# Mutating a nanobody against an ACT domain-containing protein

The target is an ACT domain-containing protein from Tetrasphaera.

Target sequence: MAGASGVPGASGVSGTPGQARALVVPQAADDATVLEVRADDRLGLLHELGMTFARAGLSVRSAHIATYAGQTLDTFYLTEFGGRLLEPAKVAQVVAMVIDTCDGHPPA

Starting nanobody, numbered sequentially along the chain: DVQLQASGGGSVQAGGSLRLSCVASQNISSLPELGWYRQVPGSQRERVALIRGDNIFYAGSVEGRFTISRDNAKNSIYLQMNNLKPEDSAVYYCRAILYQGYWGQGTQVTVSS

Predicted starting complex, target first:
């Protein structure tokens, strides 16, 4: 079967590997900071994200995981240890760490 | 969205120095991460240096020779590259994180032996 008839027309498709997004959803919860994460799904990603949150000093109170067409859209309900909402500097830190985790860059 | 414009590449003899600059379209003091990457043809982009908050990290191959810095007033980040080697030849890209990663255009660095 010589049929590499698969069309290489996927160039420029949204969701290009390495383009994870992470956003705080303002005022989505009173008792947690809500982080929405969109990324290419891969084996072990959720575990790596859990480790990422722990390294950032955060607890995950709950999560909603949705996967479709090789993409995941995850919502994490986060607190600092002790149950407090995330301070703005911590939000900035964890956003960067999450995007790097999802994009496959080694944690620094 | 963050737009990034990198410059400062060029040709230099081994042992020489170059300083790369990258100007951002918005205030960089609020960005969670700023960094420099490089790529040779046929390879993945590799991290060279990054700033995340108060922390700075370097690839082992450039530590002691390269220095990342920033000037918030000019919305700019820099990569000072000293004692350049032929294996440092690559296209260098600046990167910033806001709610996703943003890449600048590359700037070519060529180091001749």

All structures and binding effects here are model predictions, and experiments might show something different.

## CDR1 and CDR2 at the target's helix and tail

What does p.Phe57Val do in the nanobody's CDR2?

Result: Predicted binding is reduced relative to the starting design, our initial reference. Phe57 rests against target Ala108, which the shorter valine hardly reaches. A new hydrogen bond from binder Arg47 to the target's His105 backbone apparently does not compensate.

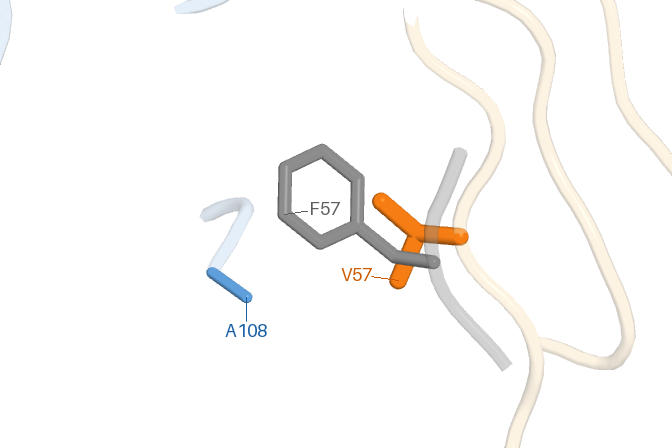
The p.Phe57Val site and target Ala108, with the old side chain gray, the new one orange and the target blue. Throughout, dashed lines are the polar contacts of just the one model drawn; the discussion ignores those that don't recur across predictions.

How does p.Pro32Val fare in CDR1?

Result: Predicted affinity is lower. Valine still meets target Ala92, but the nanobody shifts, and its Tyr37 and Arg52 lose their packing against target His105 and Met97, respectively.

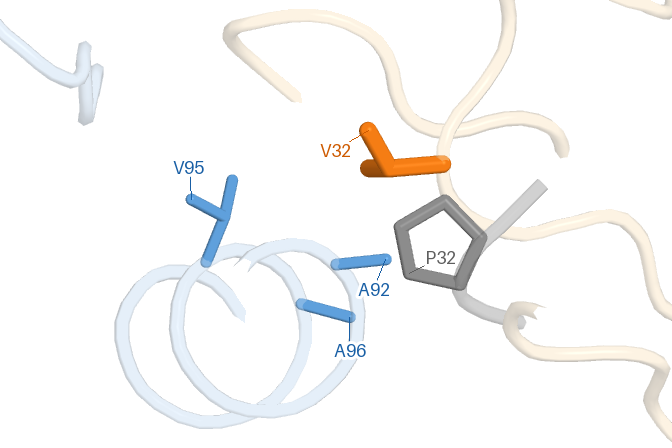
The p.Pro32Val site with target Ala92, Val95 and Ala96.

What about p.Glu33Ala, next door?

Result: Predicted binding is improved, and this mutant becomes the reference. Glu33 lies against target Ala96, close to the negative Asp100. Alanine gives up most of that packing but probably relieves charge repulsion. Target Asp100 gains a hydrogen bond from binder Tyr37 while losing its salt bridge to Arg52. Binder Arg45 and Gln100 also pick up contacts with target His105 and Gln19.

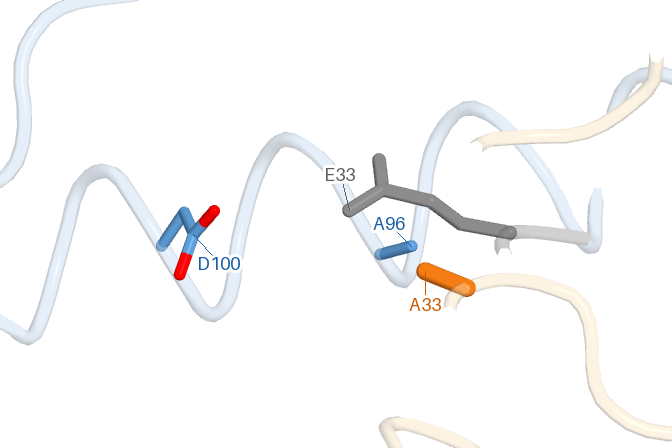
The p.Glu33Ala site with target Ala96 and Asp100.

## CDR3 and its neighboring loops

What happens when p.Pro32Ala is combined with p.Arg95Gly and p.Leu98Phe in CDR3?

Result: Predicted binding is sharply reduced, and the model finds no reliable bound arrangement. Glycine cannot replace Arg95's salt bridges to target Asp100 and Asp103. That is a plausible cause, but this mutant cannot separate the three effects.

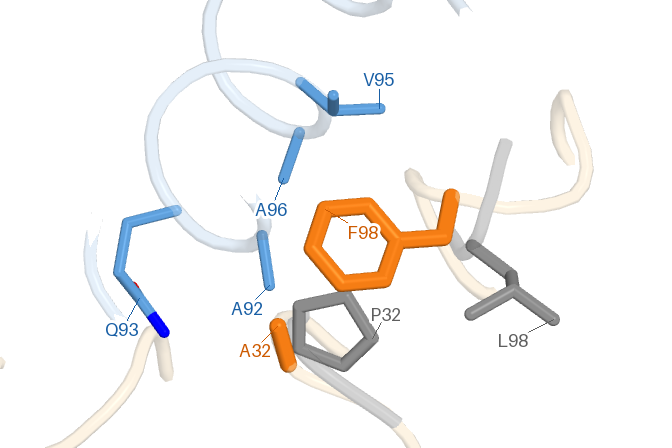
The p.Leu98Phe and p.Pro32Ala sites, overlaid on the reference pose, with target Ala92, Gln93, Val95 and Ala96.

How does CDR2 respond to p.Phe57Lys?

Result: Predicted affinity is much lower. A flexible, charged chain replaces the ring against target Ala108, probably a poor match for that methyl group. The complex is too uncertain for new contacts to be read.

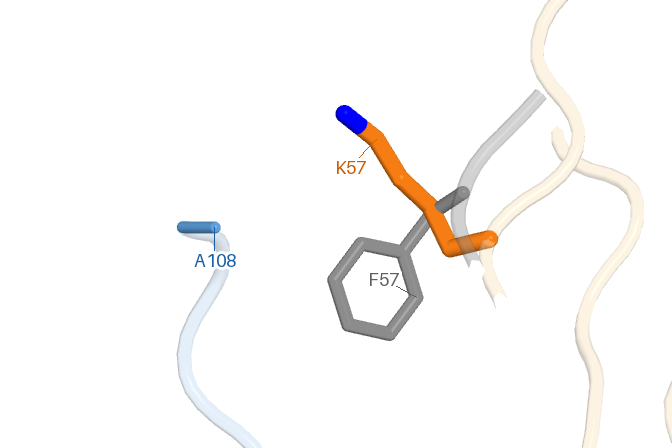
The p.Phe57Lys site with target Ala108.

Does adding a methyl group to CDR3 with p.Gly101Ala matter?

Result: Predicted binding is essentially unchanged, so the reference keeps glycine. A backbone hydrogen bond to target Gln19 gives way to glancing contacts with Gly18, Ala20, Ile99 and Asp103. The nanobody moves and sheds the contacts gained with p.Glu33Ala, suggesting that they are dispensable.

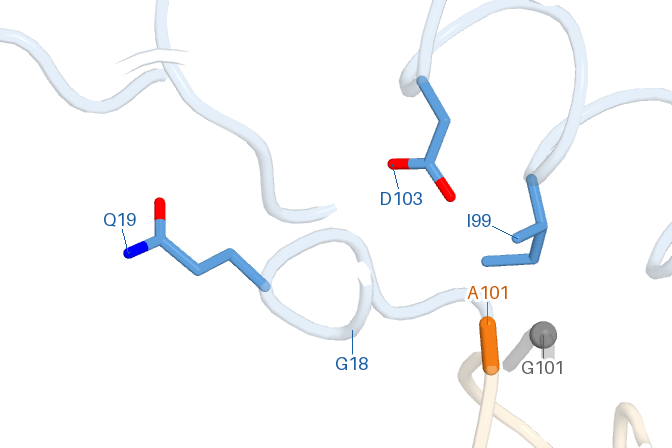
The p.Gly101Ala site with target Gly18, Gln19, Ile99 and Asp103.

What comes of p.Pro32Gly in CDR1?

Result: The mutation is predicted to be harmful. Proline's packing against target Ala92 disappears, and glycine only grazes Ala96. The pose changes, and binder Gly101 loses its hydrogen bond to target Gln19.

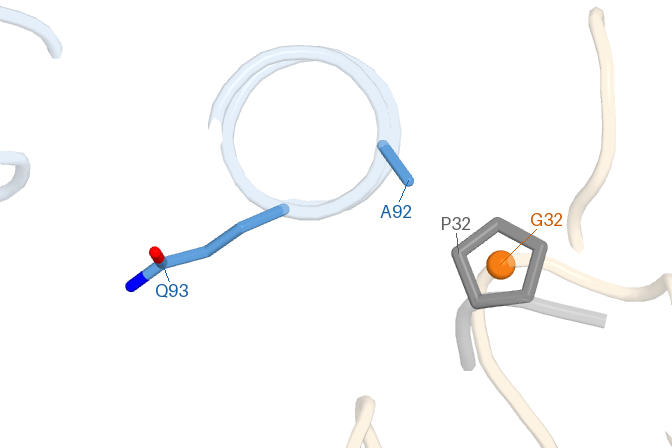
The p.Pro32Gly site with target Ala92 and Gln93.

What does p.Gly53Glu do in CDR2?

Result: Predicted binding is greatly reduced, with no dependable pose. Gly53 only brushes target Gln93, so lost contact explains little. The loop may need glycine's small size or backbone freedom.

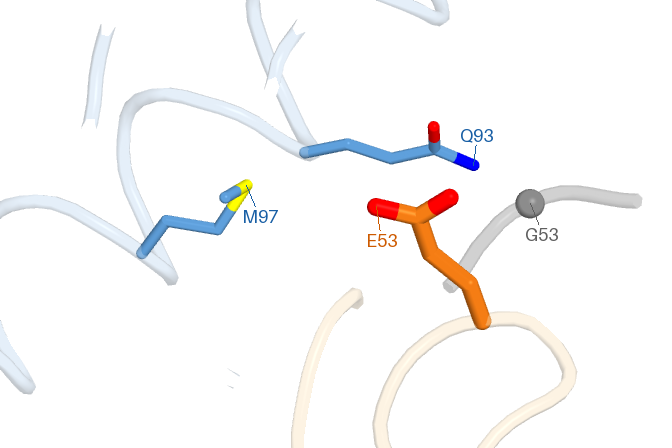
The p.Gly53Glu site with target Gln93 and Met97.

How does p.Arg95Asn fare as a single CDR3 mutation?

Result: Predicted affinity is far lower, and the nanobody cannot be placed with confidence. Short, neutral asparagine cannot form arginine's salt bridges to target Asp100 and Asp103, which suggests that this acidic pair needs a long, positive partner.

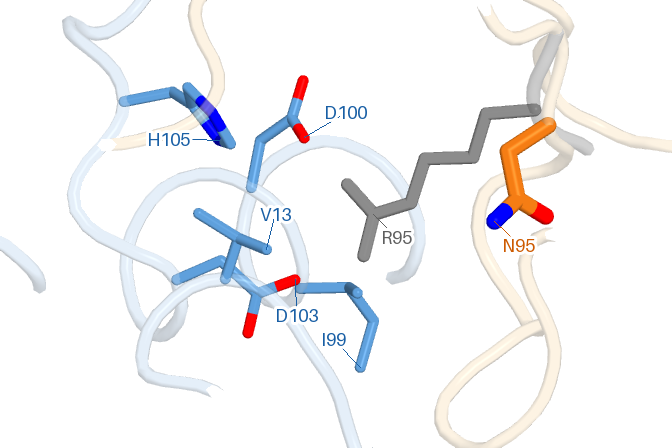
The p.Arg95Asn site, overlaid on the reference pose, with target Val13, Ile99, Asp100, Asp103 and His105.

Does swapping isomers in CDR3 with p.Leu98Ile make a difference?

Result: The swap is predicted to be very harmful, leaving no convincing pose. Leu98 scarcely meets target Val95, so contacts do not explain this. Leucine may instead support the shape of the loop.

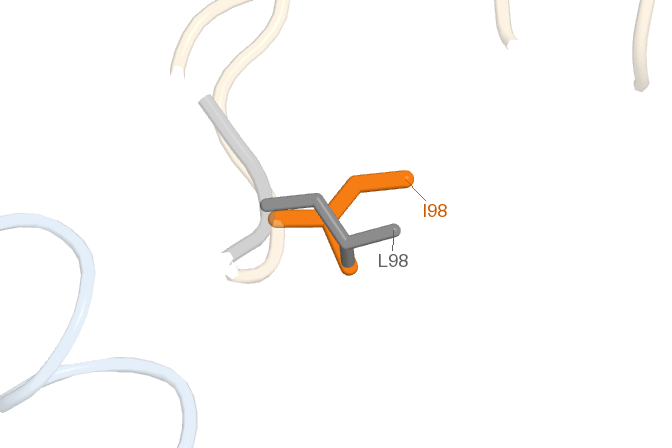
A close-up of p.Leu98Ile.

## The CDR1 and CDR2 contact surfaces

What follows from p.Phe57Leu?

Result: Predicted binding is reduced. Leucine is hydrophobic, but it loses the ring's packing against target Ala108 and finds no lasting replacement. Together with the valine and lysine mutants, this suggests a preference for an aromatic ring.

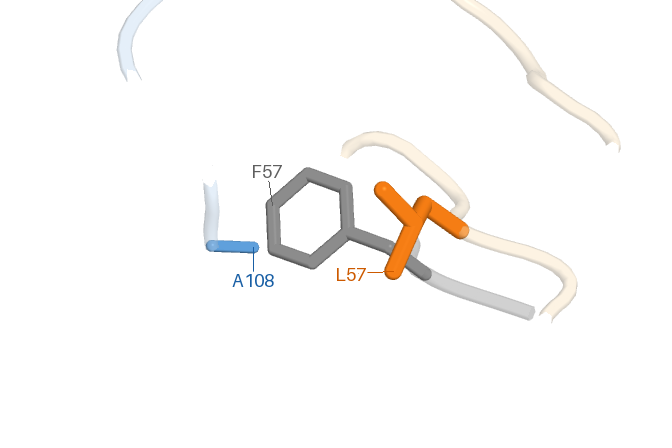
The p.Phe57Leu site with target Ala108.

How does CDR1 respond to p.Pro32His?

Result: Predicted affinity is higher, and His32 joins Ala33 in the reference. Histidine keeps the contact with target Ala92 and extends to Val95, although binder Arg45 loses its hydrogen bond to target His105 and Tyr99 its packing against target Arg21. Covering more of the helix than proline, valine or glycine may explain the gain.

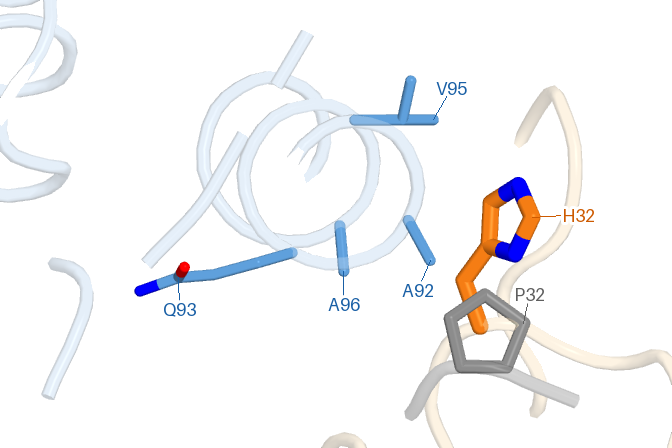
The p.Pro32His site with target Ala92, Gln93, Val95 and Ala96.

What do p.Leu50Pro and p.Phe57Tyr in CDR2 do alongside p.Ile97Thr in CDR3?

Result: Predicted binding is improved, and all three enter the reference. Tyr57 trades target Ala108 for packing and a hydrogen bond with Gln93, whose amide suits a hydroxyl partner. Thr97 keeps isoleucine's contacts with target Ala96 and Ile99, while Pro50 loses leucine's faint contact with Asp100.

Binder Arg52 regains its salt bridge to target Asp100, as binder Arg47 loses its bonds to that residue and the Pro106 backbone. Binder Trp103 replaces Tyr37 against target His105. No single mutation can take the credit.

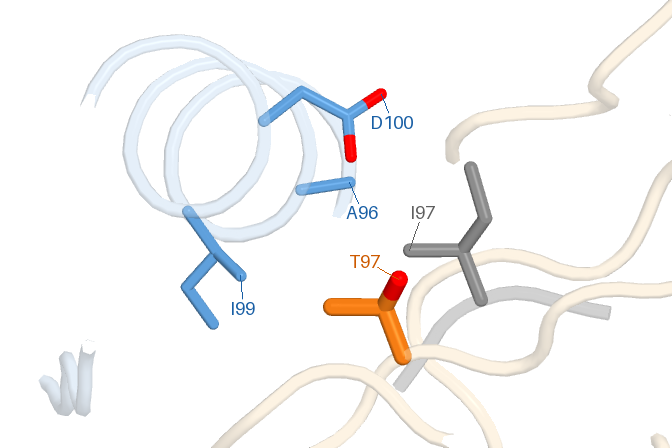
The p.Ile97Thr site with target Ala96, Ile99 and Asp100.

What does p.Tyr57Lys do in this setting?

Result: Predicted affinity is much lower. Lysine lies against target Ala108, giving up both interactions with Gln93, and binder Tyr37 loses its hydrogen bond to target Asp100. Reaching Ala108 is apparently not enough.

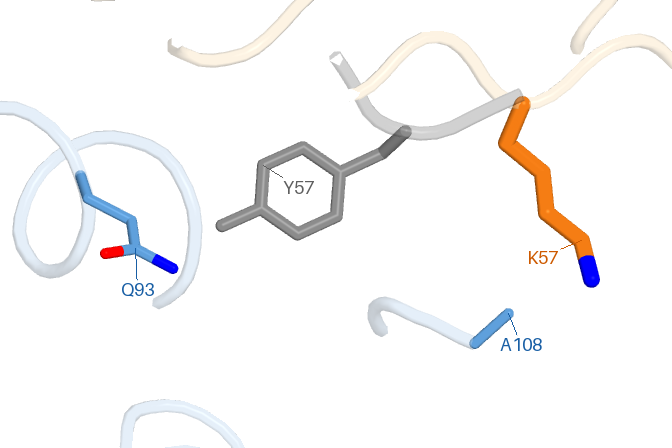
The p.Tyr57Lys site with target Gln93 and Ala108.

How do p.Asp54Ser and p.Tyr57Val in CDR2 fare with p.Leu98Gln in CDR3?

Result: The combination is predicted to be very harmful. Asp54's light contact with target Ala89 and Tyr57's hold on target Gln93 both vanish. Gln98, like leucine, only skims target Ala22, Val95 and Ile99. Earlier mutants make positions 57 and 98 both suspects.

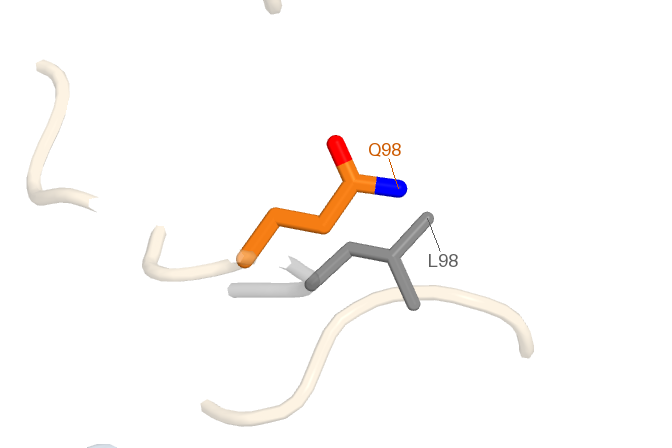
A close-up of p.Leu98Gln.

What about p.Arg52Leu in CDR2?

Result: Predicted binding is reduced. Arginine lies across target Ala96 and Met97 and pairs its charge with Asp100. Leucine instead meets target Gln93, which loses its packing with binder Tyr57. The site seems to favor arginine's combination of reach and charge.

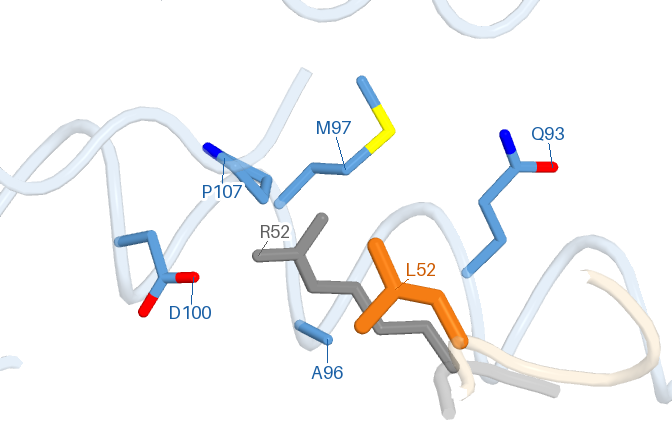
The p.Arg52Leu site with target Gln93, Ala96, Met97, Asp100 and Pro107.

## CDR3 at the target's strand

What is the effect of p.Leu98Thr?

Result: Predicted affinity is far lower. Position 98's contacts stay marginal, with target Ala96 replacing Ala22. Elsewhere, binder His32, Tyr37 and Arg52 lose contacts with target Val95, Asp100 and Ala96, respectively, while binder Tyr37 and Tyr57 gain contacts with His105 and Pro107 in the target's tail. This fits an indirect, structural role for leucine.

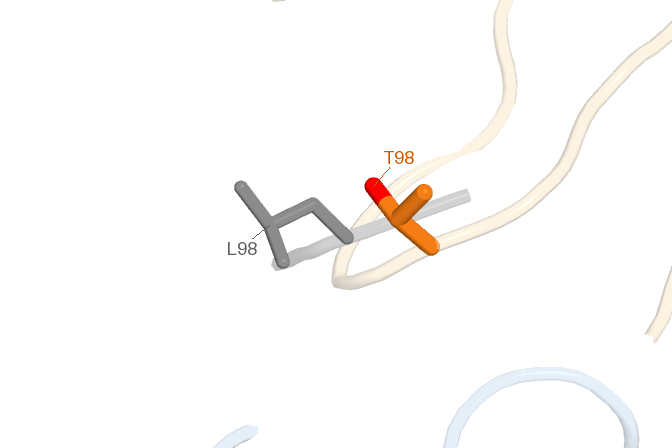
A close-up of p.Leu98Thr.

How does the adjacent p.Tyr99Arg fare?

Result: Predicted binding is greatly reduced. The backbone hydrogen bond to target Ala22 survives, but packing against Leu23 is lost and the nanobody shifts. The new positive charge also sits near target Arg21, probably adding repulsion.

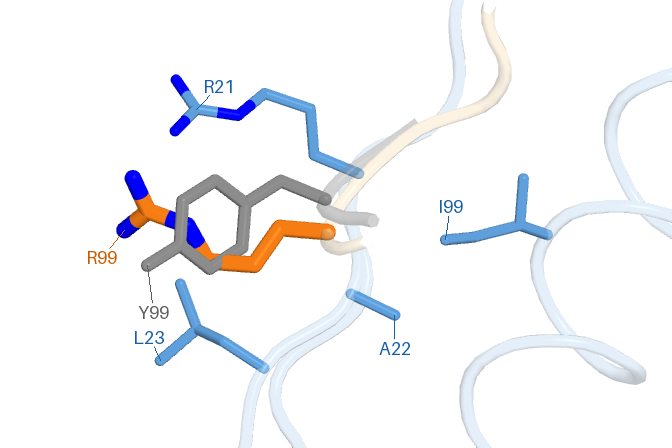
The p.Tyr99Arg site with target Arg21, Ala22, Leu23 and Ile99.

## What the target's helix and strand want

The best design carries p.Pro32His, p.Glu33Ala, p.Leu50Pro, p.Phe57Tyr and p.Ile97Thr. Its predicted binding is greatly improved over the start, though the modelled interface is only moderately confident.

Final sequence: DVQLQASGGGSVQAGGSLRLSCVASQNISSLHALGWYRQVPGSQRERVAPIRGDNIYYAGSVEGRFTISRDNAKNSIYLQMNNLKPEDSAVYYCRATLYQGYWGQGTQVTVSS

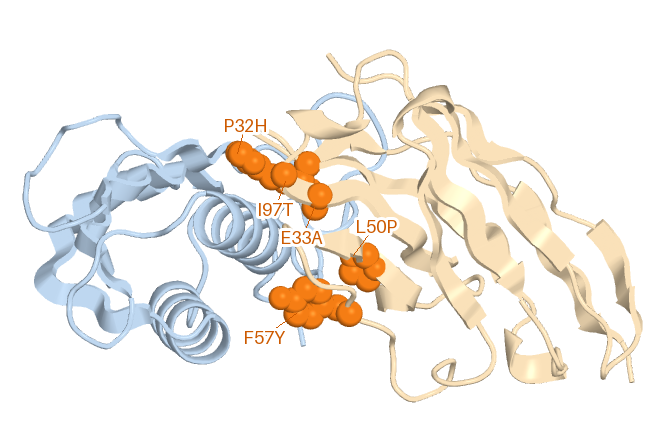
The whole final complex, with the target pale blue, the binder pale orange and side chains that differ from the start as orange spheres.

At the acidic end of the target's helix, the predictions favor long, positive side chains: binder Arg95 pairs with target Asp100 and Asp103, and binder Arg52 with Asp100. Nearby, binder position 33 does better with neutral alanine than with glutamate.

Earlier along the helix they favor rings, with binder His32 against target Ala92 and Val95, and binder Tyr57 against target Gln93. Binder Thr97 covers target Ala96 and Ile99, though Pro50, Tyr57 and Thr97 are supported as an improvement only together. At the strand, binder Tyr99 combines a backbone bond to target Ala22 with aromatic packing against Leu23.

The predictions argue against a positive charge at binder position 99, a non-aromatic residue at 57 and glutamate at 53. They also favor keeping Leu98, even though it makes so little contact with the target.